# Designing a minibinder against a Clostridium DUF2892 protein

The target is a DUF2892 domain-containing protein from Clostridium, possibly just one domain of it. Its site is a largely helical, hydrophobic surface with some polar groups.

Target sequence: MEINSVDIIRELLLKDNKSKSRFIPNSLERVRKNSNYKDNLRIVNDIINNVNYYKDKDEEFINKRIYEISMEWDIERILETHASILILTGLIFGTCINRKWYLLSATAGAFLLQYAIQGWCLPIIPLRKAGVKTPYEICTEIIALKVLTYQKNN

The starting binder has 92 residues and meets the site with two helices and their connecting loop.

Starting binder: MFFSSDEKEKLAKILFEIFIPLLKFVYKPILKSLPPNSINIDGLFLYFKFFFALFLIFAKLTGFDKDEAEELYDEMVDAFEDAFDEVFEDDD

In silico complex, binder last:
Amino acid sequence: MEINSVDIIRELLLKDNKSKSRFIPNSLERVRKNSNYKDNLRIVNDIINNVNYYKDKDEEFINKRIYEISMEWDIERILETHASILILTGLIFGTCINRKWYLLSATAGAFLLQYAIQGWCLPIIPLRKAGVKTPYEICTEIIALKVLTYQKNN
Amino acid sequence: MFFSSDEKEKLAKILFEIFIPLLKFVYKPILKSLPPNSINIDGLFLYFKFFFALFLIFAKLTGFDKDEAEELYDEMVDAFEDAFDEVFEDDD
């Protein structure tokens, strides 16, 4: 029974993590395959430890935790927010101050494009080192916690 | 019609004075959303400093002198540190 939740996490987040990704990787693996393995492993171990902590908790506590995780900002939201700020800043400053500021907008757009296609750009390295999760990792943690609640009700 | 060199310098300073508080306003929700028990602080600081350094590069390219550009970088770092302290300064 307990094996199913941790096995789900290992199956979805750890399988074949050392493989080189394709130039246009699949949507589920694009960040993980292009990220440092040690950073990926630390994030997965944190997820496993969190799920194990909630095995003995009431369904109400598990559901509260699920809500908290659903509000966590993922790596995509953080990157998109910063890239959008840089793009808008570059457009405003390029129009109002100096046309060379348009290059800031172009640089931010290029990082965002590279991330959208490949699941990697230079700013991802420190975000993954910091422990910021992908939407796939957040979804996996939520699924593992929901499996715990279904096991308690059966 | 573009502004004169003096008018552009004044406008740039005003825009930066607005930009610094805006950055802090955005940083707080990001920092609040992150799990405090598992976040590596060094990686988080590196990420934000990367963006500040990028901004510094373009400030220098557009005619800010070296001292002014570095002062703006320091102000952006200070704004992030203030936001970080406000979010993570819990009495545990």

All structures and binding outcomes here are computed, not measured. Each variant is built on the best design so far, called the current lead, and every replacement is in the binder.

## 1. Positions 15 and 48

Given Leu15 to Lys and Phe48 to Val, the variant is expected to roughly equal the current lead in binding. Position 15, in helix 1, loses its packing on target Phe93 and Ile97, and position 48, in helix 2, leaves target His82. Binder Tyr27 gains a hydrogen bond to that histidine, which may compensate.

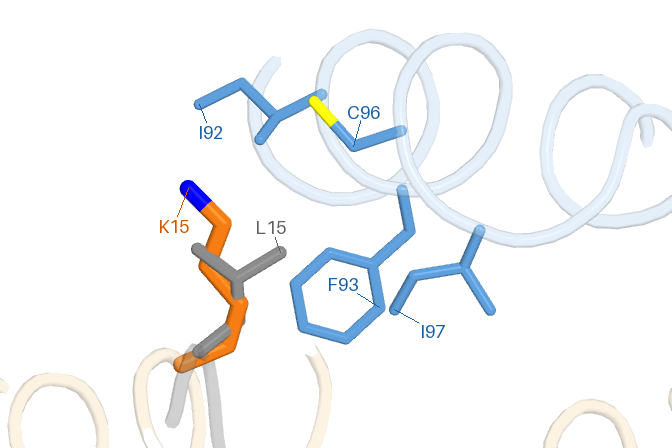
Leu15 to Lys beside target Phe93 and Ile97, with the old side chain gray, the new one orange and target residues blue. Here and below, any dashes link polar atoms that lie close in one sampled model; only those that persist from model to model count as bonds in the text.

## 2. Positions 30, 38 and 59

The predicted effect on affinity of Ile30 to Val, Ser38 to Phe and Ala59 to Arg is strongly detrimental. No reliable pose emerges. In the lead, Ile30 packs on target Trp73 and Ile78, Ser38 meets target Arg42 and Asp46, and Ala59 rests on target Trp101. Two small residues become bulky, so crowding is plausible.

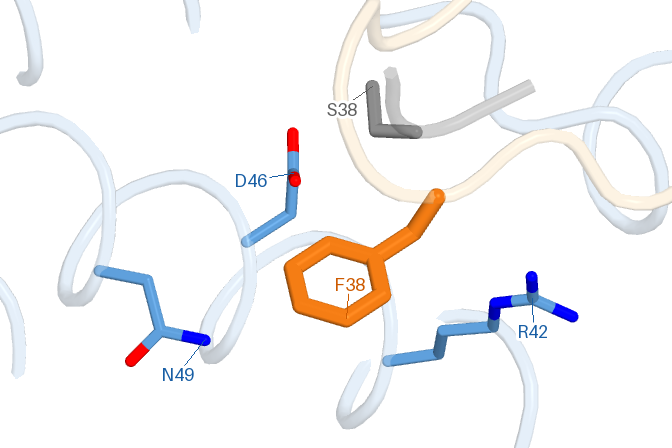
Ser38 to Phe near target Arg42 and Asp46.

## 3. Positions 16 and 51

For Phe16 to Trp with Phe51 to His, the verdict is a predicted loss. Trp16 fails to hold phenylalanine's contacts with target Phe93 and Trp101. His51 still reaches target His82, Leu86 and Pro123, but brings polarity to a mostly greasy patch. Binder Ser33 also loses its hydrogen bond to the backbone of target Trp73.

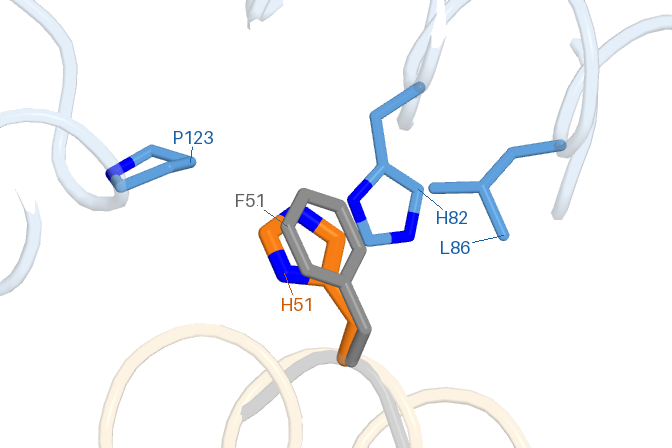
Phe51 to His among target His82, Leu86 and Pro123.

## 4. Positions 16 and 62

Phe16 to Val and Thr62 to Arg reduce predicted target engagement, and the complex cannot be placed confidently. Valine may be too short to reach target Phe93 and Trp101 as Phe16 does. The long, charged arginine may fit poorly where Thr62 packs on target Asn98 and hydrogen-bonds to target Trp101.

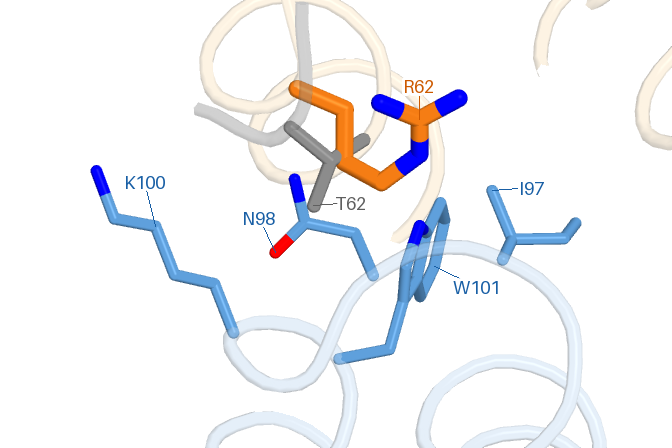
Thr62 to Arg near target Asn98 and Trp101.

## 5. Positions 33 and 50

Ser33 to Leu with Phe50 to Leu is flagged as a predicted affinity loss. Leu33 still touches target Trp73 but gives up serine's hydrogen bond to its backbone and the contact with target Glu72. Leu50 loses the packing on target Phe111, Leu122 and Pro123, perhaps because it lacks the ring's reach.

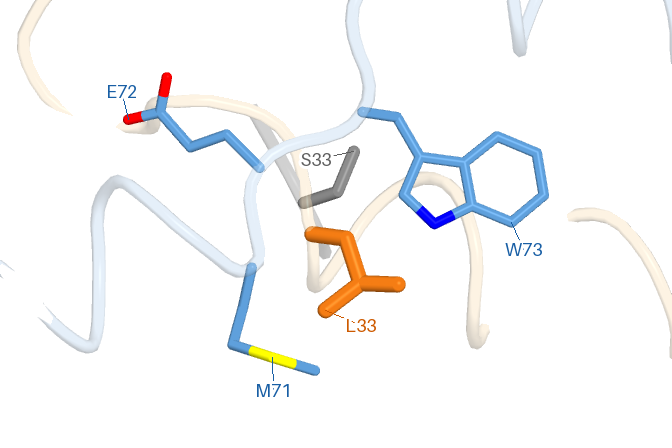
Ser33 to Leu beside target Glu72 and Trp73.

## 6. Positions 34 and 47

With Leu34 to Gly and Tyr47 to Leu, the binder is predicted to bind far more weakly than the current lead. Its pose is uncertain. Leu34, in the loop, only grazes the target, whereas Tyr47 packs on target Ile78, His82, Pro123, Pro126 and Leu127 and hydrogen-bonds to the histidine. Losing that ring and hydroxyl is the likelier cause, though glycine could also loosen the loop.

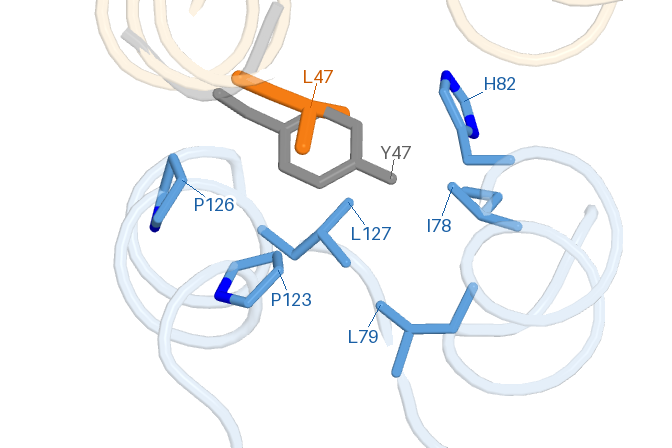
Tyr47 to Leu among target Ile78, His82, Pro123, Pro126 and Leu127.

## 7. Positions 27 and 38

Given Tyr27 to Arg and Ser38 to Glu, the variant is expected to fall far short of the current lead. There is no dependable pose to inspect. Tyr27 only brushes target His82 in the lead, while Ser38 sits against target Asp46, which could repel a glutamate. As with phenylalanine earlier, size may also matter at 38.

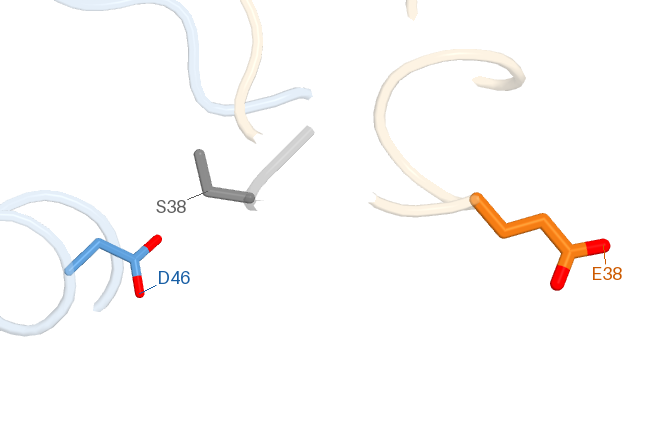
Ser38 to Glu near target Asp46, with the variant laid onto the earlier design's pose.

## 8. Positions 33 and 54

The expected effect on affinity of Ser33 to Val and Leu54 to Arg is severely detrimental. The model settles on no trustworthy arrangement. Valine cannot offer serine's side-chain hydrogen bond to the backbone of target Trp73, and arginine puts a charge where Leu54 packs on target Leu104. Either could be costly.

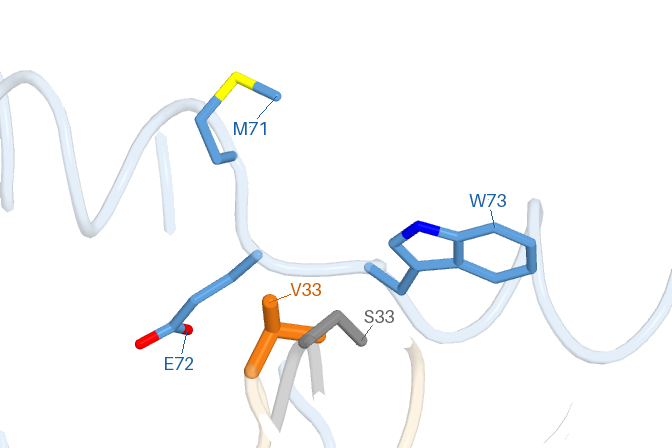
Ser33 to Val beside target Glu72 and Trp73.

## 9. Positions 8, 19 and 51

For Lys8 to Asn, Phe19 to Val and Phe51 to Leu, the predicted verdict is about neutral. Asn8 settles against target Ile97, which lysine only skims. Val19 loses target Thr89, and Leu51 keeps target His82 but lets go of target Leu86 and Pro123. Apparently these losses are affordable or offset.

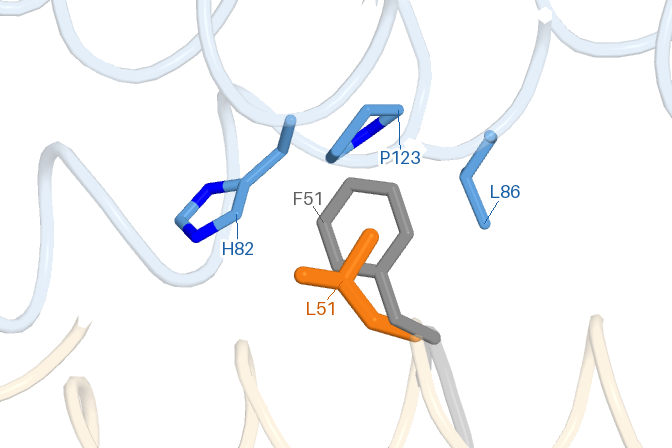
Phe51 to Leu near target His82, Leu86 and Pro123.

## 10. Positions 30 and 40

Ile30 to Asn and Asn40 to Glu lower modelled target engagement and leave the pose unresolved. Asparagine is a polar substitute for a residue that packs on target Trp73 and Ile78. Loop residue Asn40 makes a backbone-to-backbone hydrogen bond with target Ala130, a close approach that a longer, charged side chain might disturb.

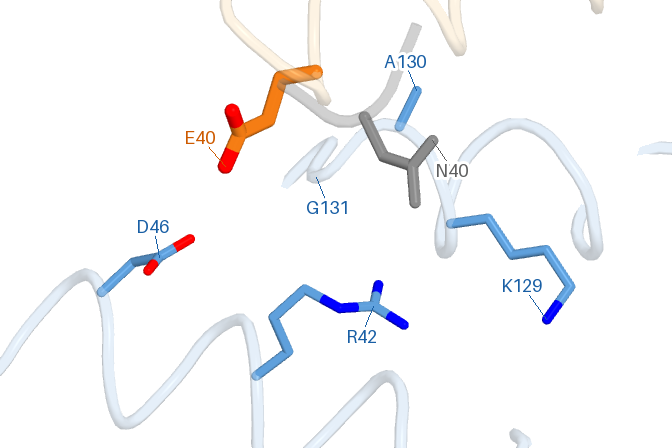
Asn40 to Glu near target Lys129, Ala130 and Gly131.

## 11. Positions 33 and 58

Ser33 to Gly with Phe58 to Met is flagged as a predicted affinity gain, and becomes the current lead. Gly33 hydrogen-bonds to the backbone of target Trp73 through its own backbone. Given the leucine and valine variants, a small residue seems to suit this spot. Flexible Met58 keeps target Trp101, Leu103 and Leu104 and adds target Lys100. Either replacement could account for the gain.

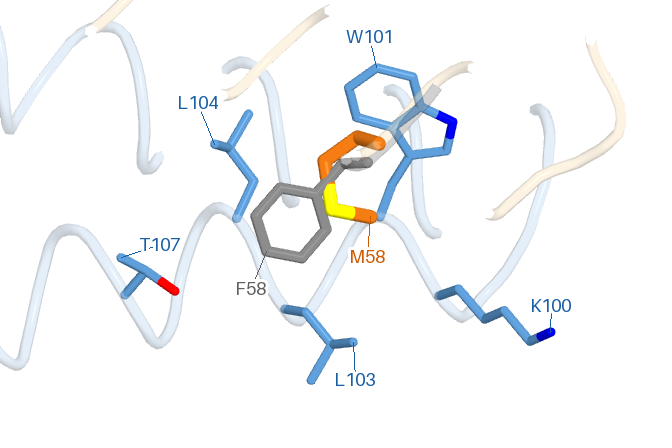
Phe58 to Met among target Lys100, Trp101, Leu103 and Leu104.

## 12. Positions 8 and 19

With Lys8 to Val and Phe19 to Trp, the binder is predicted to bind about as strongly as the current lead, which stays. Val8 packs on target Ile97, where lysine makes little contact. Trp19 touches target Thr89 and Phe93, as phenylalanine does in this lead, so the larger ring finds no new partner.

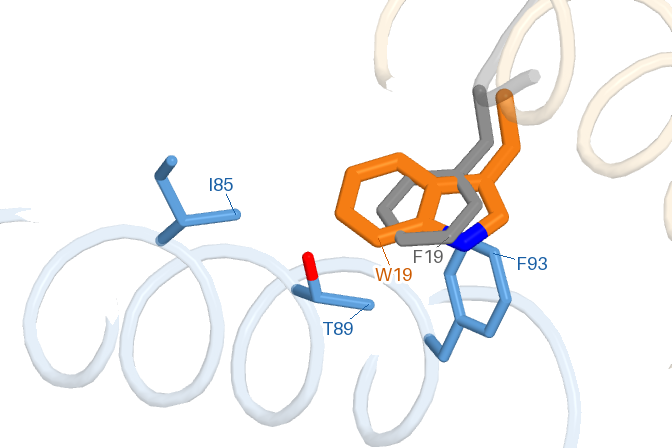
Phe19 to Trp near target Ile85, Thr89 and Phe93.

## 13. Positions 15, 47 and 51

Given Leu15 to Trp, Tyr47 to Ser and Phe51 to Leu, the variant is expected to bind less well than the current lead. Trp15 keeps target Phe93 but loses target Ile97, and Leu51 loses target Pro123. Ser47 retains only target Leu127 and forfeits the hydrogen bond to target His82. Since Leu51 was tolerated earlier, the missing tyrosine is a stronger suspect.

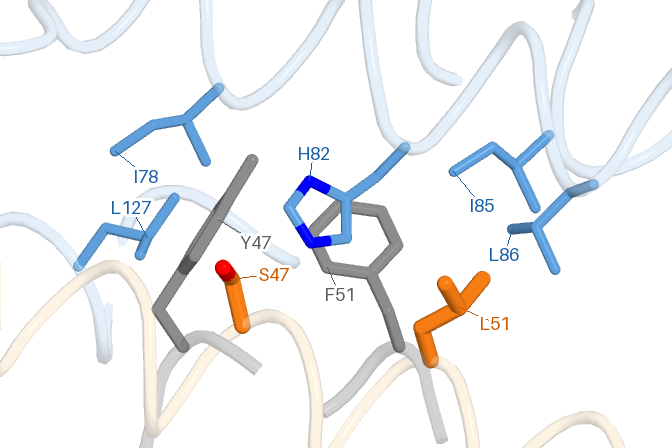
Tyr47 to Ser and Phe51 to Leu near target His82, Leu86 and Leu127, with the old binder laid onto the new pose.

## 14. Positions 15 and 40

The computed effect on affinity of Leu15 to Met and Asn40 to Phe is strongly detrimental. Met15 actually extends leucine's packing to target Ile92 and Cys96. Phe40 still touches target Ala130, but the backbone hydrogen bond is gone. That may contribute, though the contacts hardly explain so large a drop.

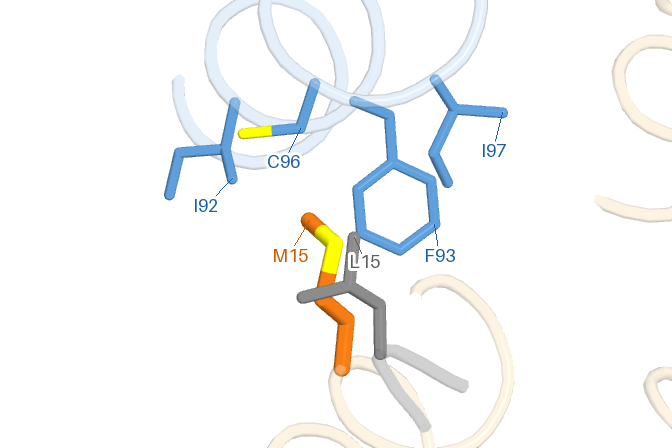
Leu15 to Met among target Ile92, Phe93, Cys96 and Ile97.

## 15. Positions 11, 40 and 48

For Leu11 to Lys, Asn40 to Ser and Phe48 to Tyr, the verdict is a predicted gain, and all three carry forward. Lys11 only grazes target Cys96, where leucine packed. Small Ser40 preserves the backbone hydrogen bond with target Ala130. Tyr48 keeps the ring against target His82 and adds a hydrogen bond to it, a plausible but unisolated source of the gain.

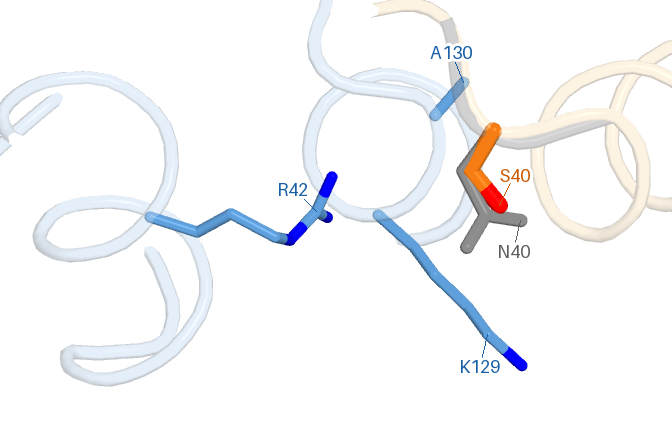
Asn40 to Ser near target Arg42, Lys129 and Ala130.

## 16. Positions 9 and 19

Glu9 to Lys and Phe19 to Leu improve predicted target engagement, giving a new lead. Position 9 has no lasting target contact either way. Phe19 packed on target Ile85 and Thr89, while Leu19 only brushes target Thr89 and Phe93. The benefit may be indirect: binder Leu23 now packs on target Ile85, and binder Lys11 hydrogen-bonds to the backbone of target Cys96.

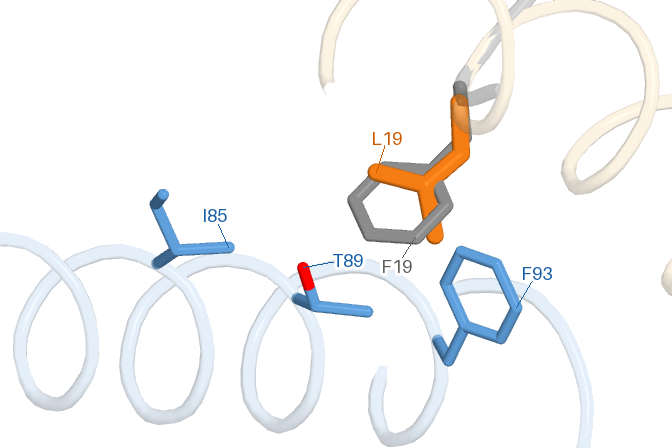
Phe19 to Leu near target Ile85, Thr89 and Phe93.

## What the target wants

The best design overall is variant 16, which also carries the replacements from variants 11 and 15. It has a confidently modelled interface and is predicted to bind far better than the starting binder.

Final binder: MFFSSDEKKKKAKILFEILIPLLKFVYKPILKGLPPNSISIDGLFLYYKFFFALFLIMAKLTGFDKDEAEELYDEMVDAFEDAFDEVFEDDD

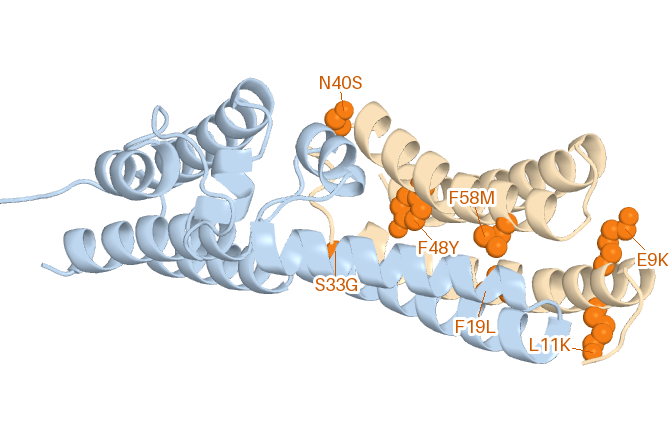
The final complex, with the target pale blue, the binder pale orange and side chains that differ from the start as orange spheres.

Because replacements always came in groups, preferences at single positions are inferences. In helix 2, the predictions favor tyrosines at 47 and 48, both packing on and hydrogen-bonding to target His82. Hydrophobic side chains do most of the rest: binder Phe50 meets target Phe111, Leu122 and Pro123, binder Phe51 and Leu54 meet target Leu86, and binder Phe55 and Met58 meet target Trp101 and Leu104.

In helix 1, they favor Phe16 against target Phe93 and Trp101, and Ile30 against target Trp73 and Ile78, while positions 8 and 19 tolerate variety. Small residues suit the places where backbones meet, with binder Gly33 at target Trp73 and binder Ser40 at target Ala130.

The predictions argue against shrinking binder Tyr47 or Phe50, adding bulk at 33, 38 or 40, and placing arginine at 54, 59 or 62.